Nanobody design against a YCII-related domain-containing protein from Nocardia alba

This site mixes hydrophobic side chains with serines and charged residues across a set of strands and their adjoining loops. A binder has to cover the greasy patches while finding partners for the polar groups it takes out of water. Every structure here is modeled, and every verdict on binding is a prediction drawn from the modeled interface, not a measurement.

Target, the YCII-related protein: MAHLVYFKKIRDELTEVEYLWGPSRDELDSSLVIDKTTFAALPGPPDSPAGQIILRARRGSDWPEVGVIAS

Starting nanobody: QVQLVESGGGLVQAGGSLKVSCAASGRTSSFYPMAWFRQAPGKEREFVSGIRSAGVTKYADSVKGRFTISRDNTKNTVSLQMDSLKPEDTAVYYCAAGRRPGGNIRREENYDYWGQGTQVTVSS

Predicted structure:
């Protein structure tokens, strides 16, 4: 069964970006912070959307504002 | 060594209002999430409301529309304005703060510092 992970950018600064994430648009109870220089995420558990957010940012010119990931 | 100190608890009539506040002492640094939890007699401690340093707020369903959380990042303080109080809101209210950026705001294990609690009693 596929699981959806939703994310929304809430902060975008010179050296870091912060995303809320969770199982639905109404349940964004988790957050993570990505270092724009090192591409390290805090926290970095394997079920977070951090890897996919970083991948999308590297393919595009901007850190995505919102999104959904099927796992 | 950070200490969280709650204040503002007390006795209030049903339908009334009360504000509890929490101040951090010790080394000043940004806390990522700050939150209020509460524990009524004979029940497990439960999430009430939380607020991230970016200002994003979350509430337990039982308090939405009645409680308002706010924070002052400069002073590392968090406050909870409680309106339309009900007897079932009677509990010890605990302030909590996390030192890490991520995690689920509703879960106790994501908070590193806890206050001793302040009693809120709502009489009918």

Numbering is sequential along each chain and follows no antibody scheme. At the start, the binder's CDR2 covers target I10 and L20, while CDR3 bonds to the backbone of target D29 and S31 and rests on target V33 and L42. Each swap is made on the running best, and only improvements carry forward.

1. P33R replaces a CDR1 proline that has no lasting target contact. Taken on its own, it appears to favor predicted binding, and it is kept. The arginine makes no lasting contact either, but binder A54 settles against target I10 while binder R52 eases off target S31. The benefit is presumably indirect, perhaps through loop positioning.

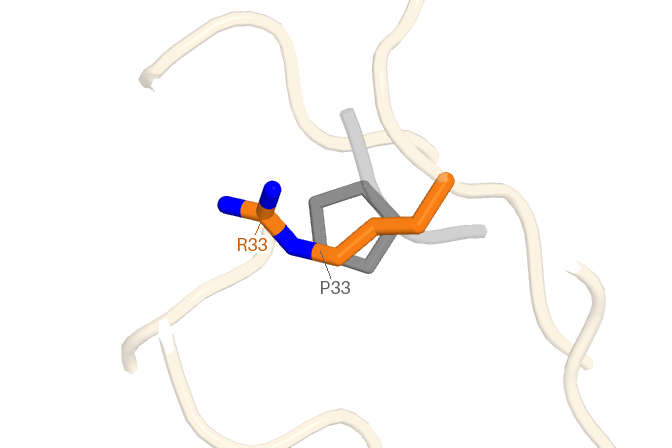
P33R, with the old side chain gray and the new one orange; target residues, blue in close-ups, are too distant to appear here. Only one of the repeated predictions is pictured each time, with dashes for its possible hydrogen bonds; the description keeps to bonds found in a majority of the models.

2. P101I changes the CDR3 proline lying against target V33 and L42. Modeling suggests that the binder loses much of its affinity. No reliable pose emerges, so contacts cannot explain the loss; a side chain that branches next to the backbone may distort the loop.

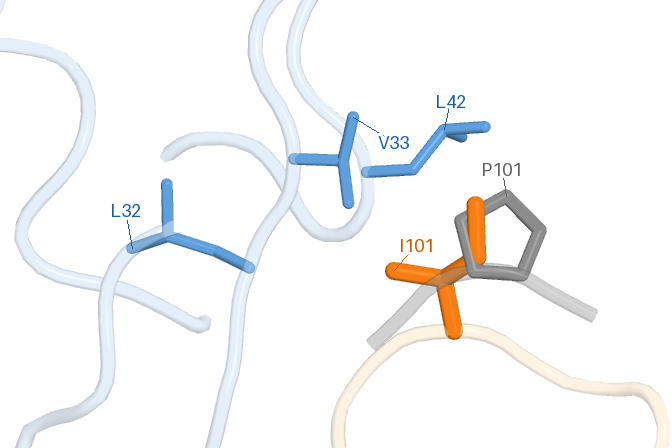
P101I with target L32, V33 and L42.

3. K58S shortens the CDR2 lysine that forms a salt bridge with target D29. Versus the running best, it is predicted to bind about equally well, and K58 stays. Serine only grazes the aspartate, suggesting that this bridge is dispensable, perhaps because binder R106 also pairs with that charge.

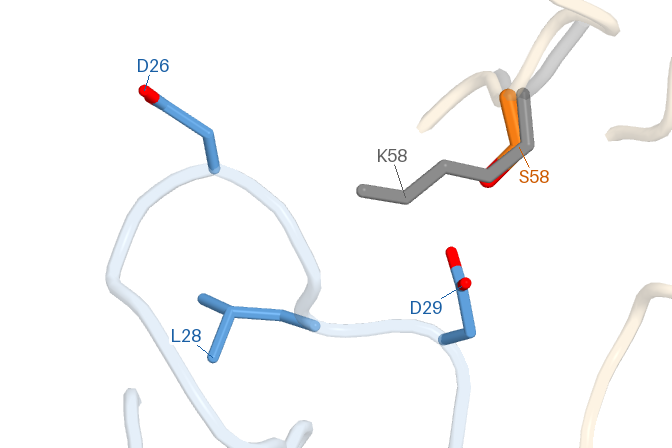
K58S with target D26, L28 and D29.

4. S53G strips the side chain from a CDR2 serine that just brushes target R11. The predicted verdict is a large loss. The variant has no trustworthy pose to inspect, but glycine may make CDR2 too flexible.

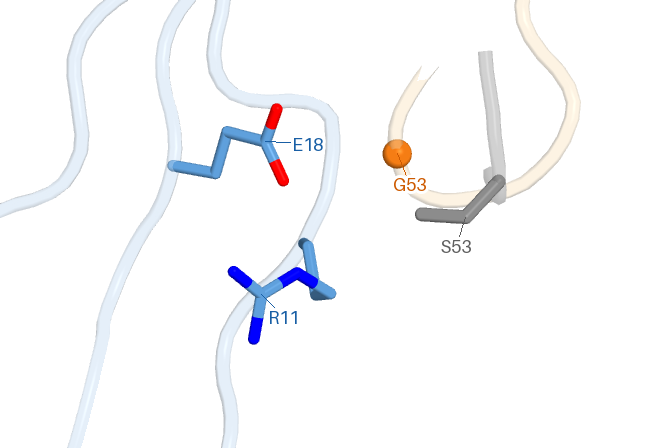
S53G with target R11 and E18.

5. R52K alters the CDR2 arginine that leans on target L20 and hydrogen-bonds to target S31 and the D29 backbone. Basically, it pushes predicted binding sharply downward. The model finds no convincing pose. Lysine keeps the charge, so arginine's flat shape and hydrogen-bonding geometry probably matter more.

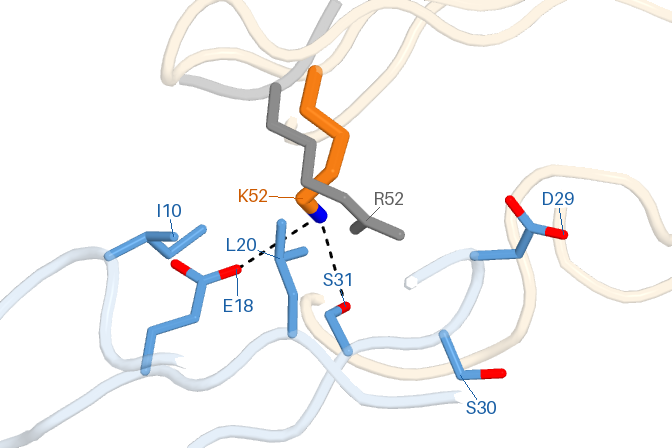
R52K with target I10, L20, D29 and S31.

6. R52Y puts an aromatic ring in place of the same arginine, beside target L20, D29 and S31. Against the running best, the predicted advantage goes to the variant, which carries forward. Tyrosine keeps the bond to the target's D29 backbone and lies against its I10, L20 and S31, while binder K58 gains a bond to the target's L28 backbone. A broad ring with a polar tip seems to suit this mixed patch.

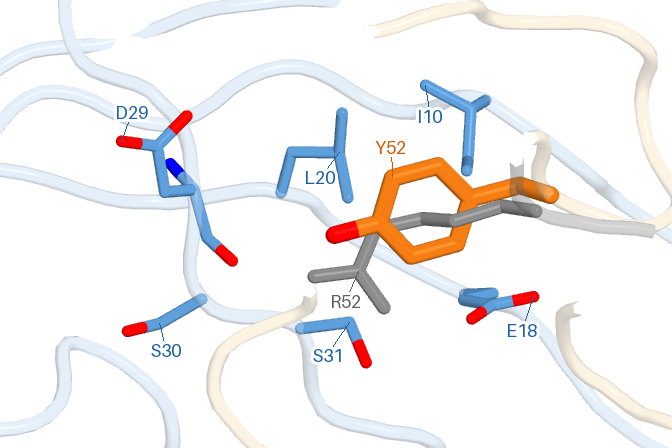
R52Y with target I10, L20, D29 and S31.

7. G102L enlarges a CDR3 glycine that skims target S31, L32, V33, L42 and P43. On its own, it appears to disfavor binding in the model. Leucine reaches target P43 and binder V56 meets target L20, but these contacts probably fail to repay the cost of crowding a close-fitting loop.

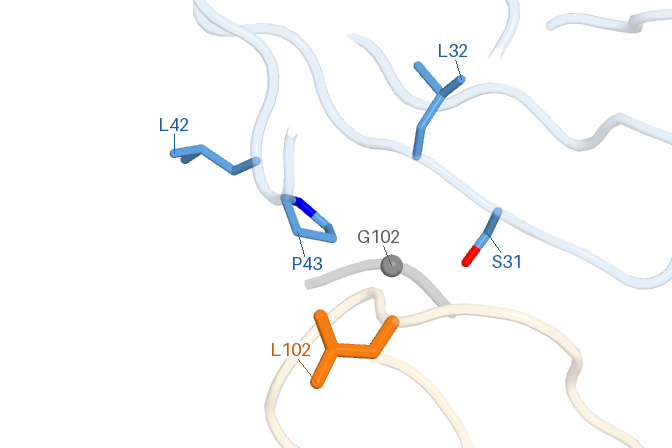
G102L with target S31, L32, L42 and P43.

8. R106Y replaces the CDR3 arginine that lies along target D29 and forms a salt bridge with it. Modeling suggests that the binder loses affinity. Tyrosine still touches the aspartate but cannot pair with its charge, and binder Y52 loses its bond to that residue's backbone. Both losses plausibly contribute.

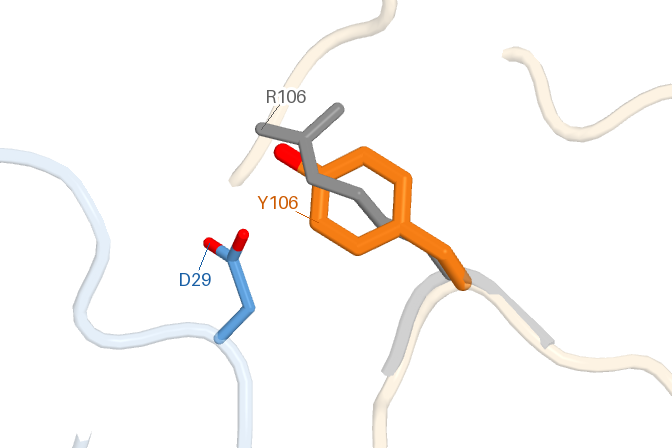
R106Y with target D29.

9. Y52Q removes the ring that covers target I10, L20 and S31 and bonds to the D29 backbone. Versus the running best, it is expected to bind worse. Glutamine only brushes the three covered residues, and a new hydrogen bond from binder S53 to target E18 apparently cannot compensate.

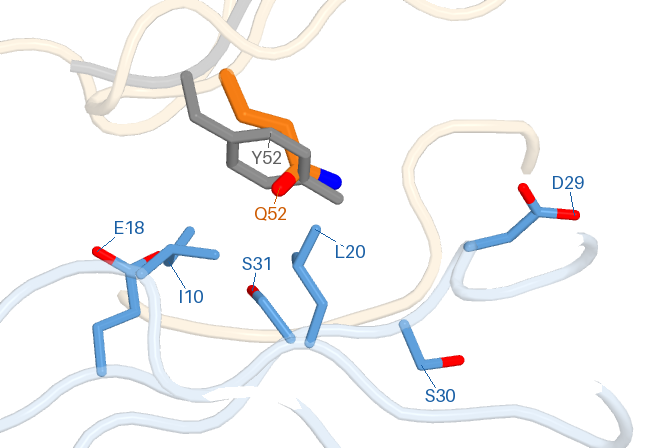
Y52Q with target I10, E18, L20, D29 and S31.

10. G103K adds a long, charged side chain where CDR3 pairs backbone to backbone with target S31. The computed verdict is a large loss. Lysine makes only glancing contact with target D29, S30 and S31, and the backbone pairing shifts to binder G102. The loop seems to slip out of register to make room.

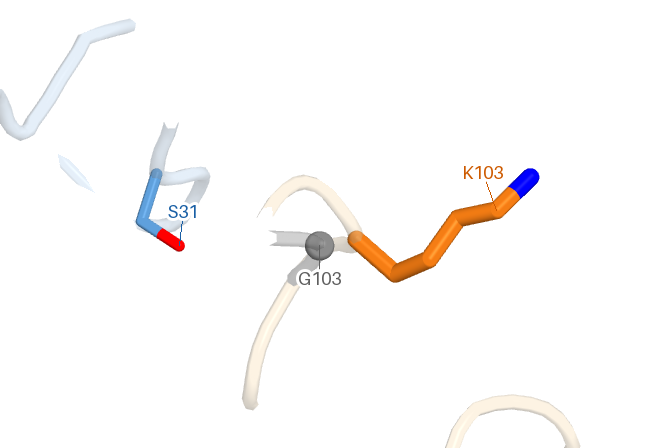
G103K with target S31.

11. Y52N puts a short amide in place of the tyrosine spanning target I10, L20, D29 and S31. In short, it drives modeled binding far downward. Asparagine scarcely reaches target I10 and L20, and binder V56 moves from the former to the latter. The steeper fall than with glutamine suggests that reach matters.

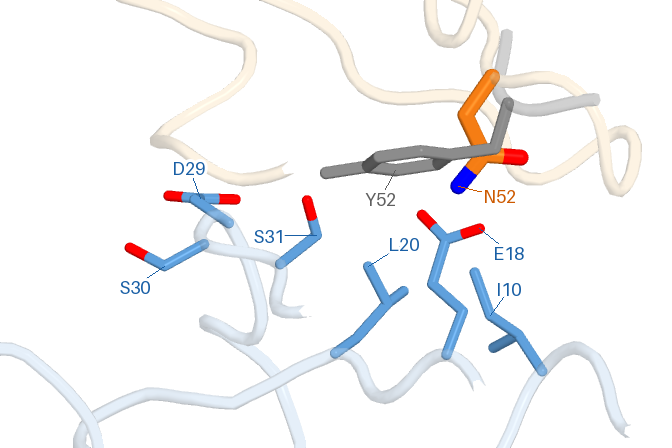
Y52N with target I10, L20, D29 and S31.

12. Y32F takes the hydroxyl from a CDR1 tyrosine that, in the running best, bonds to target E16 and rests on target V33. The predicted advantage goes to the running best. Phenylalanine keeps the hydrophobic contact but loses the hydrogen bond, which is the likely cost.

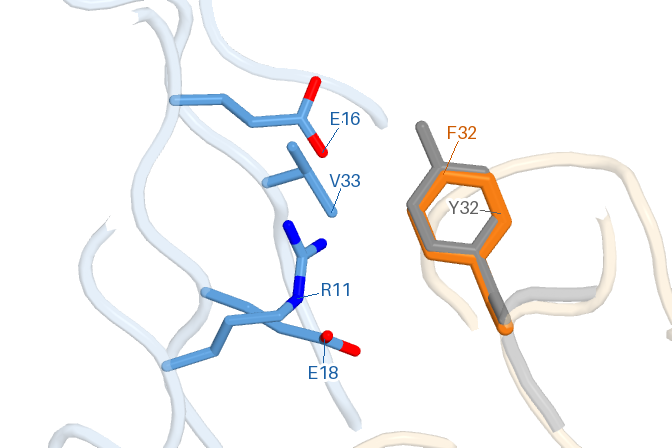
Y32F with target R11, E16, E18 and V33.

13. G103S gives a small side chain to the glycine paired with the backbone of target S31. Taken alone, it appears to weaken predicted binding. Serine loses that pairing and only skims target D29, S30 and S31, although the backbone of binder G102 gains a bond to target S31. Even modest bulk seems to disturb the geometry.

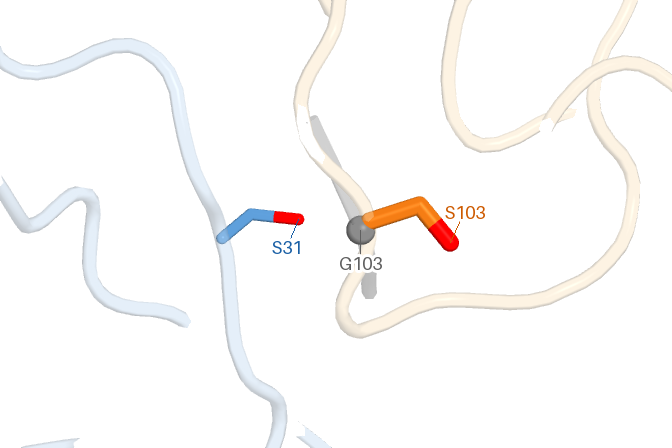
G103S with target S31.

14. G103F places a ring on the same glycine, the backbone partner of target S31. The model suggests that affinity drops. Phenylalanine finds target W21, P43 and D47, and further contacts form elsewhere, but the backbone bond disappears and binder N104 leaves target D29. Extra contact surface is apparently a poor substitute for the original pairing.

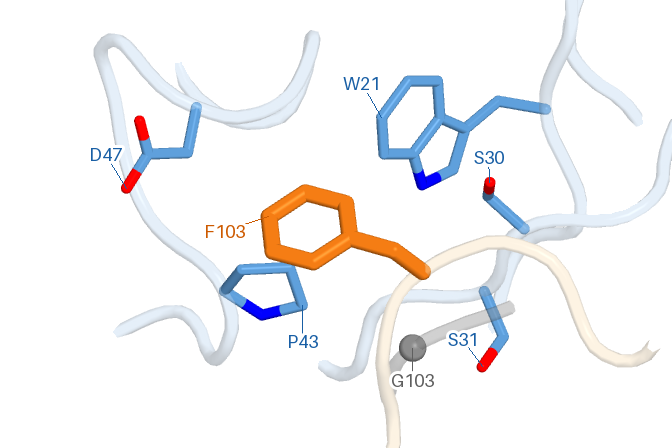
G103F with target W21, S31, P43 and D47.

15. G102R brings bulk and charge to the glycine lying lightly over target S31 to V33, L42 and P43. Versus the running best, it is predicted to bind far worse. Arginine presses against target L32, L42 and G44, and binder G103 gains a bond to target S31. These gains do not explain the result; crowding and a charge among hydrophobic residues might.

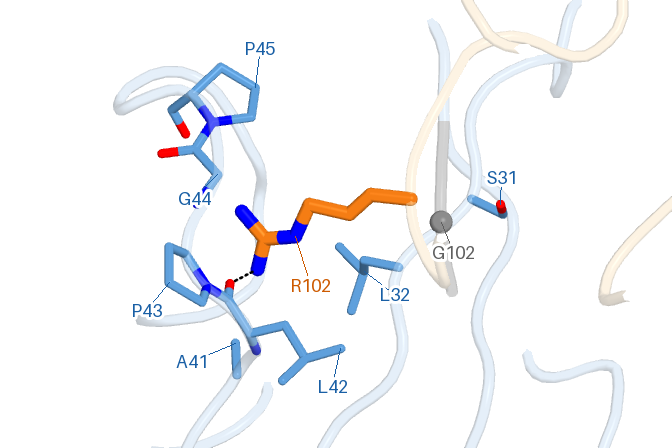
G102R with target S31, L32, L42 and G44.

16. Y32I substitutes a branched aliphatic residue for the tyrosine touching target E16 and V33. The modeled verdict is a large loss. Isoleucine holds no lasting contact, binder Y52 leaves target I10, and the backbone pairing with target S31 moves from binder G103 to G102. Losing the ring as well as the hydroxyl seems to unsettle the wider interface.

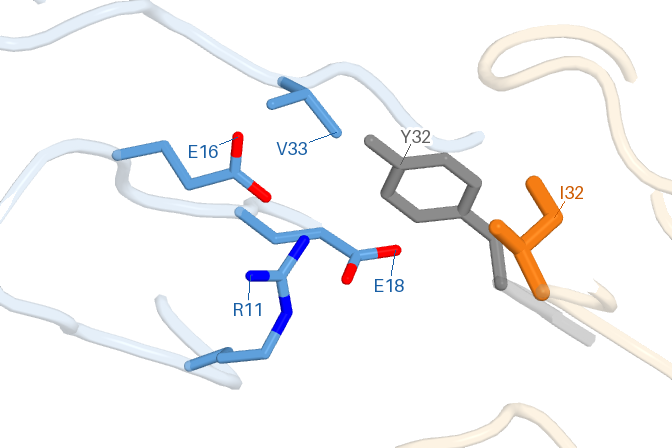
Y32I with target R11, E16, E18 and V33.

17. P101K exchanges the proline on target V33 and L42 for lysine. Basically, it moves predicted binding nowhere, so P101 stays. Lysine preserves both contacts, probably through its unbranched stem, and adds a salt bridge to target E16. Lost rigidity or the cost of shedding water may cancel that gain.

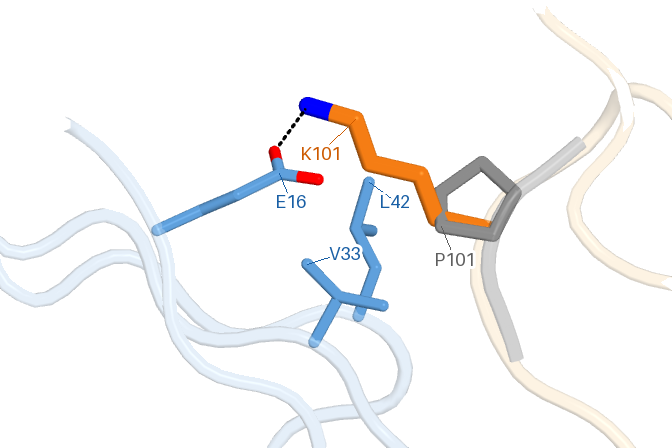
P101K with target E16, V33 and L42.

18. G98P replaces a CDR3 glycine that has no persistent target contact. Against the running best, the computed advantage goes to the variant, and it is kept. Proline also stays off the target, but the backbone of binder G102 gains a hydrogen bond to target S31. A stiffer loop base may hold CDR3 nearer its bound shape.

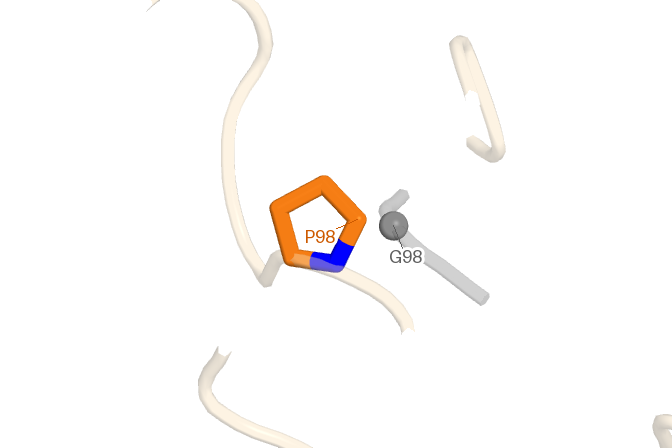
G98P, with no target residue near enough to draw.

The best design overall is P33R+R52Y+G98P, which is predicted to bind far better than the start and has a confidently modeled interface.

Final sequence: QVQLVESGGGLVQAGGSLKVSCAASGRTSSFYRMAWFRQAPGKEREFVSGIYSAGVTKYADSVKGRFTISRDNTKNTVSLQMDSLKPEDTAVYYCAAPRRPGGNIRREENYDYWGQGTQVTVSS

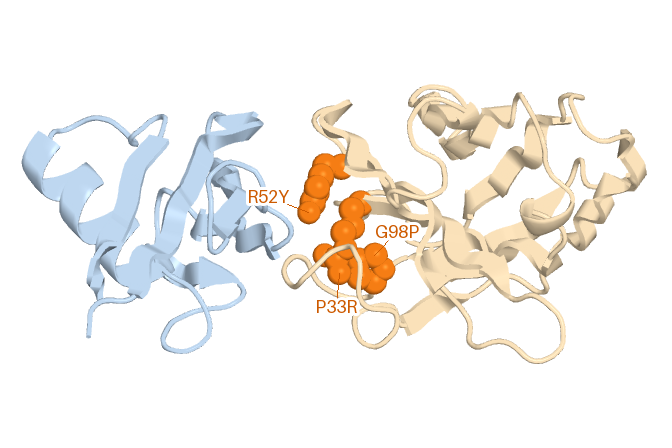
The final complex, with the target pale blue, the binder pale orange and the side chains changed from the start as orange spheres.

The predictions favor a binder that combines close backbone pairing with aromatic cover. Binder G103 and I105 pair with the backbone of target S31 and D29, respectively, and glycine beats every alternative tried at 102 and 103. Position 52 does best with tyrosine, whose ring covers target I10, L20 and S31 while its hydroxyl reaches the D29 backbone. Tyrosine is also preferred at 32, though in the final model it rests on target R11 and V33 without the earlier bond to E16.

Of the two salt bridges to target D29, the one from binder R106 appears worth keeping, while K58 can give way to serine. Position 101 accepts proline or lysine over target V33 and L42, and the binder's R33 and P98 seem to help without lasting contacts of their own. The models argue against lysine or short amides at 52, glycine at 53, isoleucine at 32 or 101, and side chains at 102 or 103, even when they add contacts.